Engineer: The target is a phage terminase from Gammaproteobacteria, and the chain shown may be only one domain of it. The binder is a 64-residue minibinder.
Target sequence: MPHKFKAYIAGFGSGKTWVGCGGICKGIWEHPSINQGYFAPTYPQIRDIFYPTVEEVAADWGLNVKINEGNKEVHFYYGRQYRGTTICRSMEKPQTIVGFKIGNALVDELDILPKEKARTAWRKIIARMRYKIDGLRNGIDVTTTPEGFKICLRAVC
Starting binder sequence: DIEKVMEKISKLLRKYLKEQKKKGKIKKYELTPDKEEIDITLKMPFDDDTYDILNEIMDIILDA

Predicted structure:
Amino acid sequence: MPHKFKAYIAGFGSGKTWVGCGGICKGIWEHPSINQGYFAPTYPQIRDIFYPTVEEVAADWGLNVKINEGNKEVHFYYGRQYRGTTICRSMEKPQTIVGFKIGNALVDELDILPKEKARTAWRKIIARMRYKIDGLRNGIDVTTTPEGFKICLRAVC
Amino acid sequence: DIEKVMEKISKLLRKYLKEQKKKGKIKKYELTPDKEEIDITLKMPFDDDTYDILNEIMDIILDA
Repeated sequence: MPHKFKAYIAGFGSGKTWVGCGGICKGIWEHPSINQGYFAPTYPQIRDIFYPTVEEVAADWGLNVKINEGNKEVHFYYGRQYRGTTICRSMEKPQTIVGFKIGNALVDELDILPKEKARTAWRKIIARMRYKIDGLRNGIDVTTTPEGFKICLRAVC
Repeated sequence: DIEKVMEKISKLLRKYLKEQKKKGKIKKYELTPDKEEIDITLKMPFDDDTYDILNEIMDIILDA
């Protein structure tokens, strides 16, 4: 039963959110029945950086997106066919990281948060990683600023 | 200095993962450091030890 976790620590503004959105779109094509998570320090980062970036990247992958700002969800479509959802939460409000399952996660700019808040958010994020489906790679990509490095973490059973 | 931080993190992670493998909590691990990237692959059961290990990995990264 292979379980892979990716931790991807990378600097924001060096194209790492763009690359992370490519990973999200790949997951939408490979596993449409599985929700994905996007986590950033604050909601304005989700609204102002993630939503425009994922819309642009999705177009490159042949996908359309509809952004539900009220639910903080990005819905992916191939034409009119629903493909999947990315659930978005801010890490400054880690109490909101409950009540859903995800198969993969992109965690942006984890190092901006105070360390204790980052630890709390991390614990809640990995607790949402509960999907076990054939061929699913449970991965977490993490980016940081301003140091600009990546950590990819994978767990394989 | 990114290279020094990455070297410190890689060294601490390698020490920690070696210990967990010796304890039998991890069957295999691969740690591939680069200038701006560390790729970690773990072969282990997906159980409560998985969460403890993932949390300690993050603590090492954050505290480095």
Where does the binder sit?

Analyst: Its second strand, roughly residues 37 to 44, runs along the target strand K150 to V156, joined by backbone hydrogen bonds. Its second helix lies against target helices that include L110, K115, R119, W122, R123 and I126. Its first helix touches target F149 through M6 and I9. The site is mixed: greasy patches such as L110, I126 and L153 sit among many basic side chains. Everything here is computed: structures come from a prediction model, each effect is a shift in that model's interface score, and no experiment has confirmed any of it.

Engineer: The first step is L62V, near the end of helix 2. What does it do?

Analyst: The modelled interface deteriorates, so the starting design remains the best design so far. In that design, L62's backbone hydrogen-bonds to target K115. The model settles on no dependable pose for V62, so contacts can't explain the drop. Valine is also hydrophobic but smaller, and the lost size may matter.

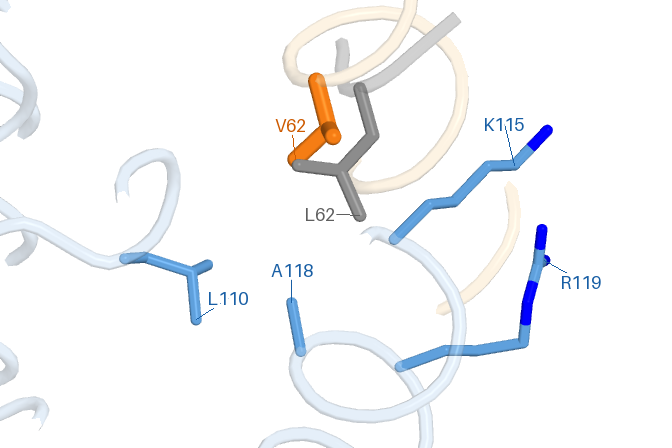
Close-up of L62V with target L110, K115, A118 and R119; the old side chain is gray, the new one orange and the target blue. The close-ups each come from a single predicted structure, whose polar contacts are dashed; a bond that most other predictions lack is treated as absent in the text.

Engineer: Next is T41F, in strand 2, where T41 lies against target R154.

Analyst: This substitution ranks higher and becomes the best design so far. F41 rests on target V156 instead of R154. Nearby, binder F46 leaves K132 for A155 and V156, while D39 loses its contact with C152. A likely reason is that a large aromatic ring offers V156 more hydrophobic surface than a small polar threonine can.

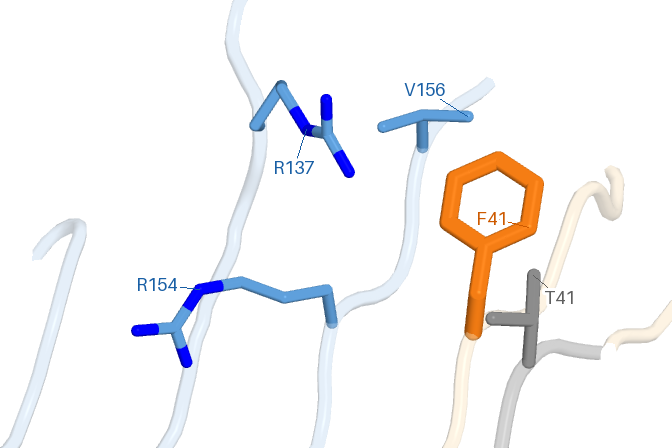
Close-up of T41F with target R137, R154 and V156.

Engineer: Now D39E, also in strand 2. The charge stays and the side chain grows by one carbon.

Analyst: It is predicted to be highly damaging, and it is dropped. D39 only grazes target C152; E39 grazes both C152 and R154. Elsewhere, I2 and V5 gain contact with F149, while L42 loses A155 and K43 loses C157. These modest shifts don't explain so large a fall.

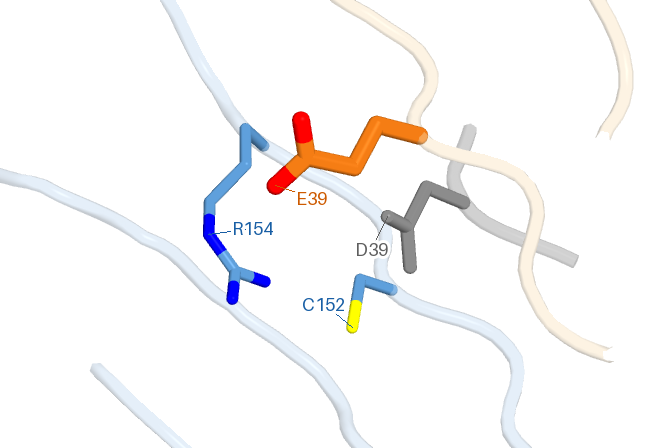
Close-up of D39E with target C152 and R154.

Engineer: The next step combines F41R/K43Y/Y51L/L62T, two substitutions in strand 2 and two in helix 2.

Analyst: The combination ranks lower, and F41 stays. R41 leaves V156 for C152, close to the like-charged K150 and R154. Y43 trades V156 and C157 for R137 and R154, L51 swaps I126 for R119 and W122, and T62 keeps no steady contact. The whole pose shifts, and backbone bonds from E36 to K150 and from I38 to C152 disappear. Crowded positive charge may contribute, but four changes at once leave the blame unassigned.

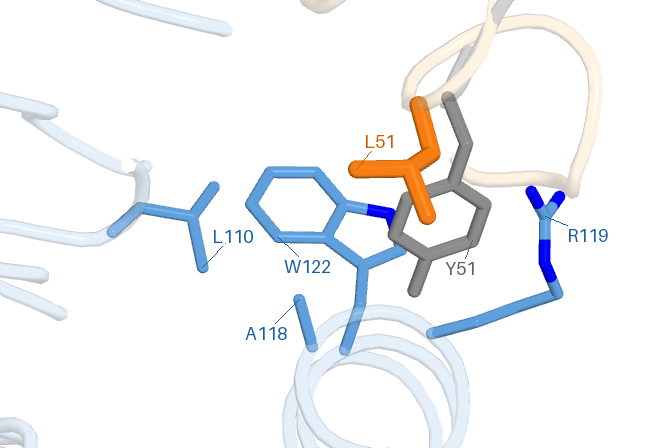
Close-up of Y51L with target L110, A118, R119 and W122, the old binder laid onto the new pose.

Engineer: L42D comes next, in the middle of strand 2.

Analyst: The modelled interface deteriorates sharply, and the substitution is not kept. L42 pairs through its backbone with target R154 and V156, and its side chain covers A155. The variant has no reliable pose to compare. Still, a charged aspartate is probably a poor partner for the small, nonpolar A155.

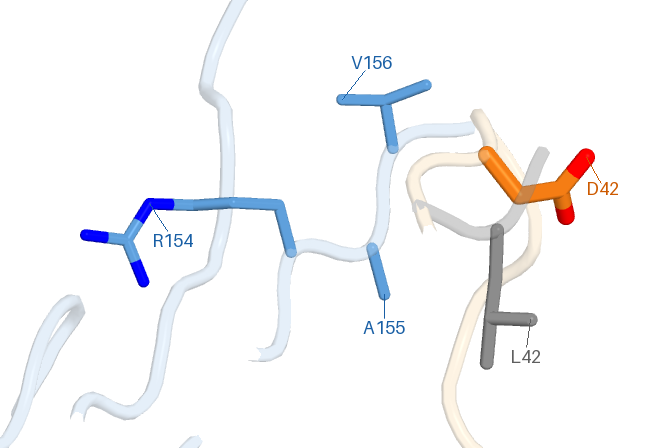
Close-up of L42D with target R154, A155 and V156, the variant laid onto the earlier design's pose.

Engineer: And M58D, in helix 2?

Analyst: Predicted to be very damaging, so M58 stays. The methionine lies on target L110 and W122, a greasy surface. Again the variant's pose is too uncertain to read, but placing a negative charge where a hydrophobic side chain was is a plausible cause.

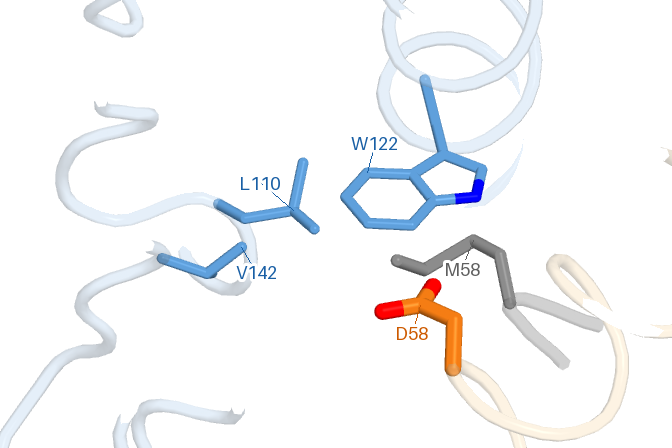
Close-up of M58D with target L110, W122 and V142.

Engineer: The following step joins I2F/L42V/M44F/I61M, all exchanges between hydrophobic residues.

Analyst: Together they rank lower, and none is carried forward. F2 moves from target G148 to F149. V42 keeps its backbone bonds to R154 and V156 but loses A155, while F44 gains A155 and keeps its bond to V156. M61 retains I151 but gives up F149. D47 even gains a salt bridge with K132. The losses may outweigh the gains, but the step cannot say which substitution is responsible.

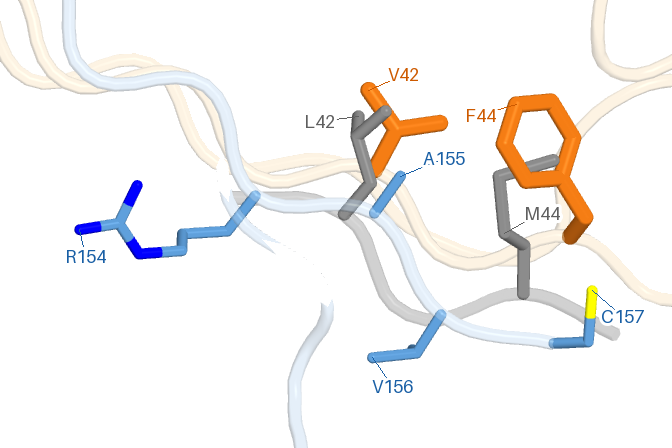
Close-up of L42V and M44F with target R154, A155, V156 and C157.

Engineer: Now I2V/E37R/Y51E/L54A, spread over helix 1, strand 2 and helix 2.

Analyst: The modelled interface improves, and all four substitutions enter the best design so far. E51 still touches target I126 and adds a salt bridge with R130. A54 keeps its backbone bond to W122 and its contact with I126, but no longer reaches L153. V2 loses steady contact with G148, and R37 stays against K150 despite their like charges. The new salt bridge is an attractive explanation, but nothing here separates it from the other three changes.

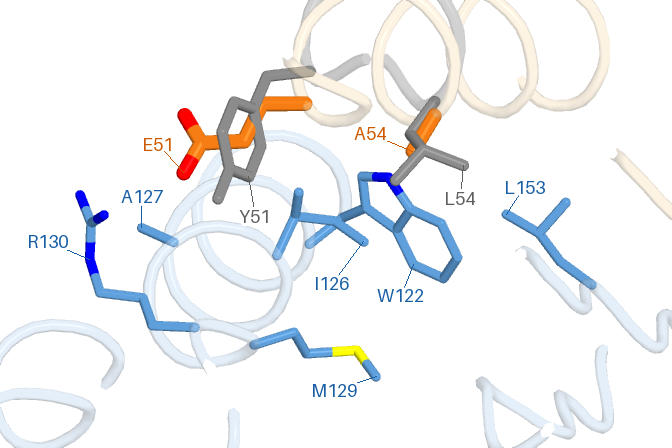
Close-up of L54A and Y51E with target W122, I126, A127, M129, R130 and L153.

Engineer: T50F is next, at the start of helix 2, where T50 just brushes target A155.

Analyst: It is predicted to be advantageous and is carried forward. F50 reaches I126, M129, N138 and A155, and D47 now forms a salt bridge with K132. The aromatic ring probably helps by covering hydrophobic surface that threonine is too small to reach.

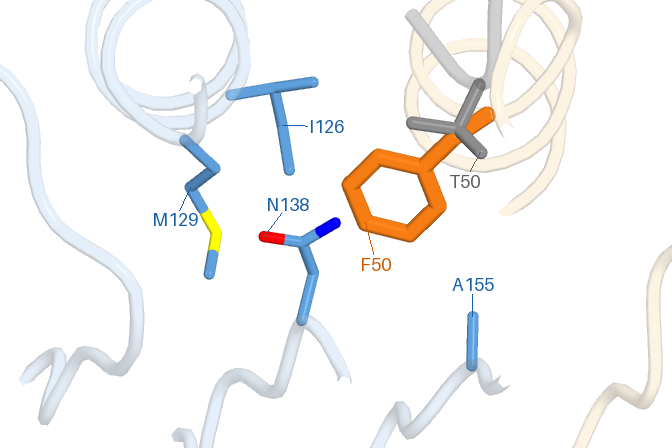
Close-up of T50F with target I126, M129, N138 and A155.

Engineer: Then E51M, which swaps the acid for a hydrophobic side chain.

Analyst: It ranks lower, and E51 remains. Both side chains touch target I126, so the direct contact hardly changes. D47, however, loses its salt bridge with K132, and F46 shifts toward N138 and A155. An acidic residue may simply suit this neighborhood, which is rich in basic side chains.

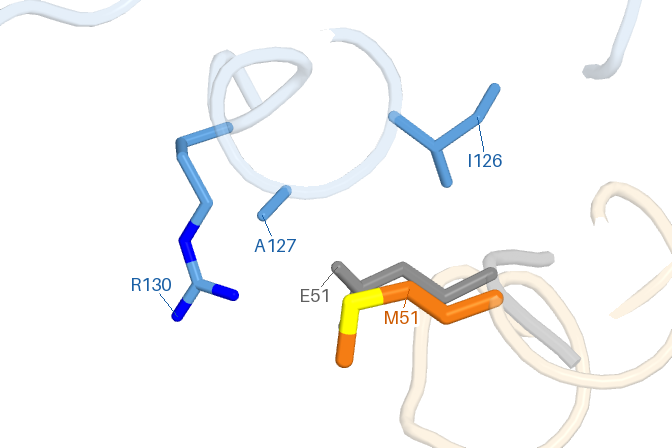
Close-up of E51M with target I126, A127 and R130.

Engineer: The next step is I40G/F50H/E51K/A54S, one substitution in strand 2 and three in helix 2.

Analyst: The interface is predicted to be far worse, and the set is rejected. I40 had bonded through its backbone to target C152 and R154 and covered L153; G40 has only faint contacts elsewhere, around V142 to T144, F149 and K150. H50 keeps none of F50's partners and meets C157 instead. K51 only grazes I126, while S54 holds A54's contacts. Glycine's missing side chain may hurt, but the binder adopts a different pose, and the effects can't be separated.

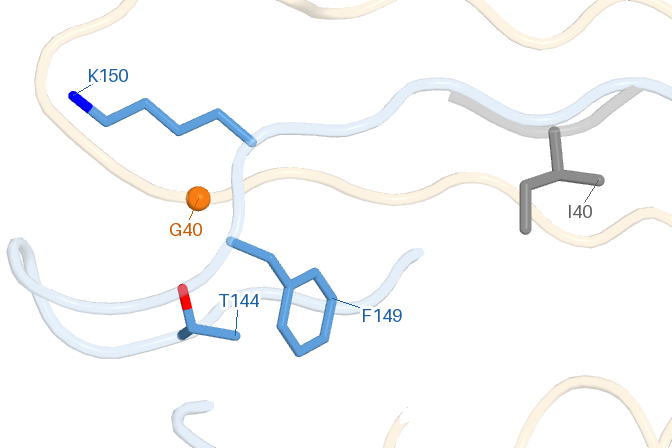
Close-up of I40G with target T144, F149 and K150, the old binder laid onto the new pose.

Engineer: L62Y returns to the end of helix 2 with a larger, aromatic side chain.

Analyst: This one also ranks lower, so L62 stays. Y62 keeps the backbone bond to target K115 and the contacts with K115 and P146, gains L110 and A118, and loses R119. More partners, then, without a better prediction. Since smaller V62 also ranks lower, leucine's size may be close to what this spot accepts.

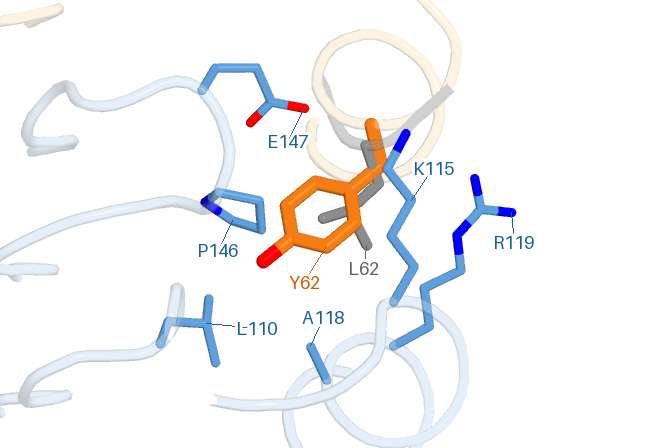
Close-up of L62Y with target L110, K115, A118, R119, P146 and E147.

Engineer: V5R puts a positive charge in helix 1, where V5 touches target E147.

Analyst: The substitution is tolerated: the prediction is about level, and the best design so far keeps V5. Arginine could in principle pair with E147, but the modelled R5 only skims F149. F41 also loses R154. The missing charge pairing may be why there is no gain.

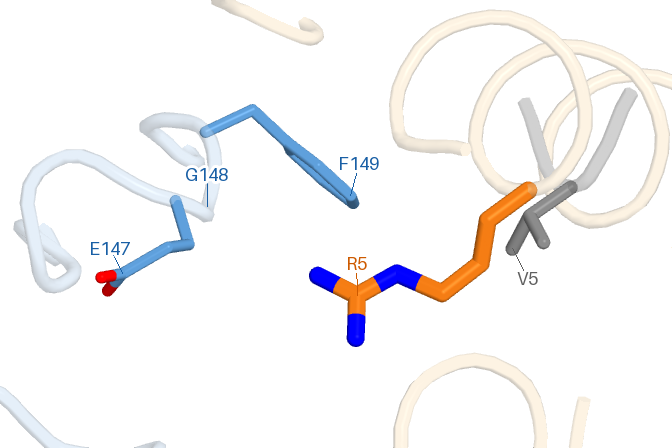
Close-up of V5R with target E147, G148 and F149.

Engineer: E36D shortens an acid in the loop just before strand 2.

Analyst: The interface improves, and D36 is carried forward. The backbone bond to target K150 remains, and D36 adds a salt bridge with the same lysine. That extra pairing of opposite charges is the likeliest reason. The one listed loss is L62's side-chain contact with K115.

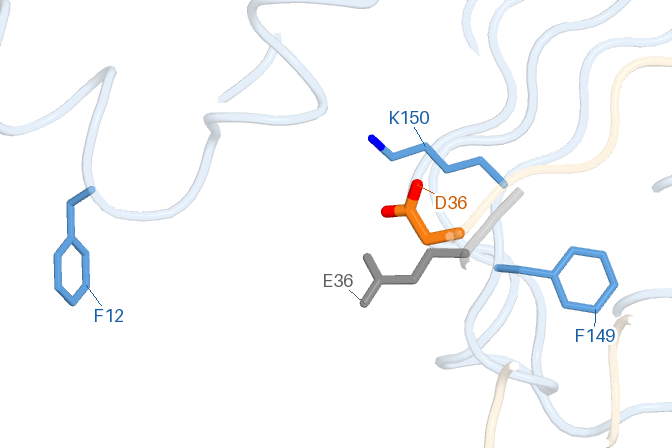
Close-up of E36D with target F12, F149 and K150.

Engineer: Next, E51I, another uncharged side chain at position 51.

Analyst: Predicted to be severely damaging, so E51 stays. I51 keeps target I126 but loses A127. As with E51M, the D47 salt bridge with K132 vanishes, and I38 also loses F149. The result fits the inference that a negative charge suits this spot better than added grease.

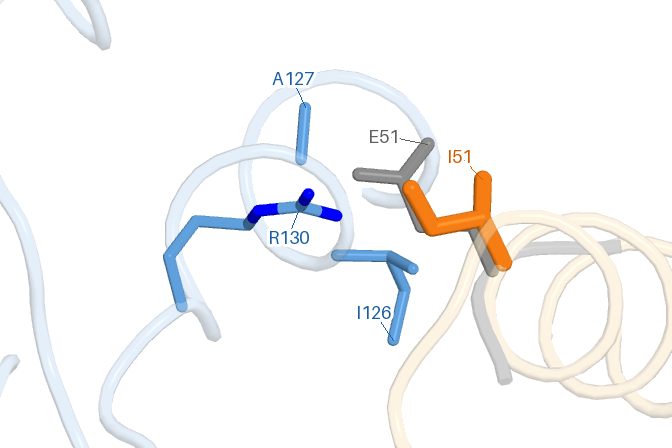
Close-up of E51I with target I126, A127 and R130.

Engineer: A54V adds a little bulk in the middle of helix 2.

Analyst: The ranking falls a long way, and A54 is retained. V54 touches target W122, I126 and L153, yet the backbone bond to W122 is gone, as is D47's salt bridge with K132. The extra bulk may disturb the fit, though L54 in the starting design did keep that backbone bond, so size alone is an incomplete answer.

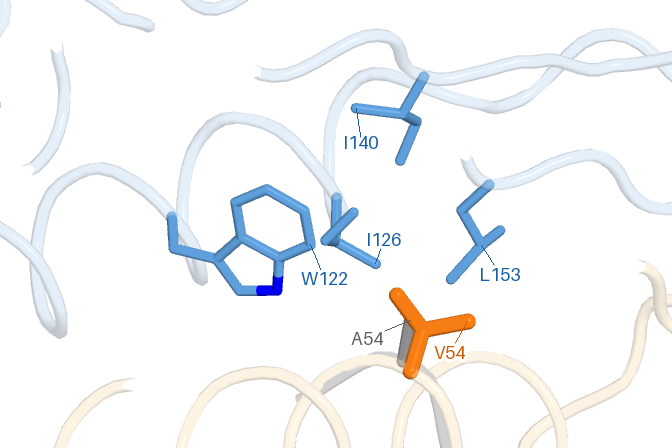
Close-up of A54V with target W122, I126, I140 and L153.

Engineer: The last step tries M58D once more, now on the improved background.

Analyst: It is again predicted to be far worse and is not kept. This time the pose can be read: D58 stays on target W122 and gains a salt bridge with R123, but loses L110. One new ionic pair apparently doesn't repay the lost hydrophobic contact.

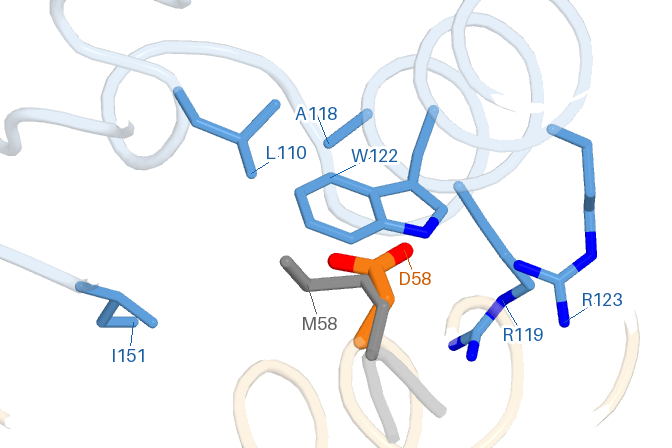
Close-up of M58D with target L110, A118, R119, W122, R123 and I151.

Engineer: So which design finishes on top?

Analyst: The one that took in E36D. It differs from the start by I2V, E36D, E37R, T41F, T50F, Y51E and L54A, and is predicted to be far better than the start.
Final binder sequence: DVEKVMEKISKLLRKYLKEQKKKGKIKKYELTPDKDRIDIFLKMPFDDDFEDIANEIMDIILDA

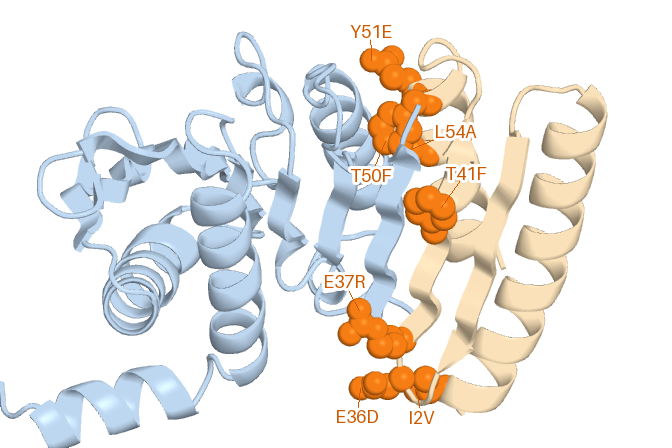
The whole final complex, target pale blue and binder pale orange, with side chains that differ from the start as orange spheres.

Engineer: What does this target want from a binder?

Analyst: The predictions favor a strand that pairs with target K150 to V156 and carries hydrophobic side chains. Leucine at 42 is the best supported, since aspartate there is very damaging; isoleucine at 40 looks useful, but was tested only within a group. Phenylalanine is favored at 41, near V156, and at 50, near I126 and A155.

On helix 2, position 58 wants methionine against L110 and W122, and position 62 wants leucine, with valine and tyrosine both ranking lower. Alanine at 54 beats valine, though its own arrival came in a group.

Acids belong beside the basic residues: aspartate at 36 for K150, and glutamate at 51, where methionine and isoleucine both do worse. Position 39 prefers aspartate to glutamate, for reasons the contacts don't show. Position 5 seems permissive, and the separate effects of I2V and E37R remain unknown.

What to avoid is acid on the greasy surfaces at 42 and 58, and grease in place of the acid at 51. A longer contact list is no guarantee either: L62Y and A54V both gain partners and still rank lower.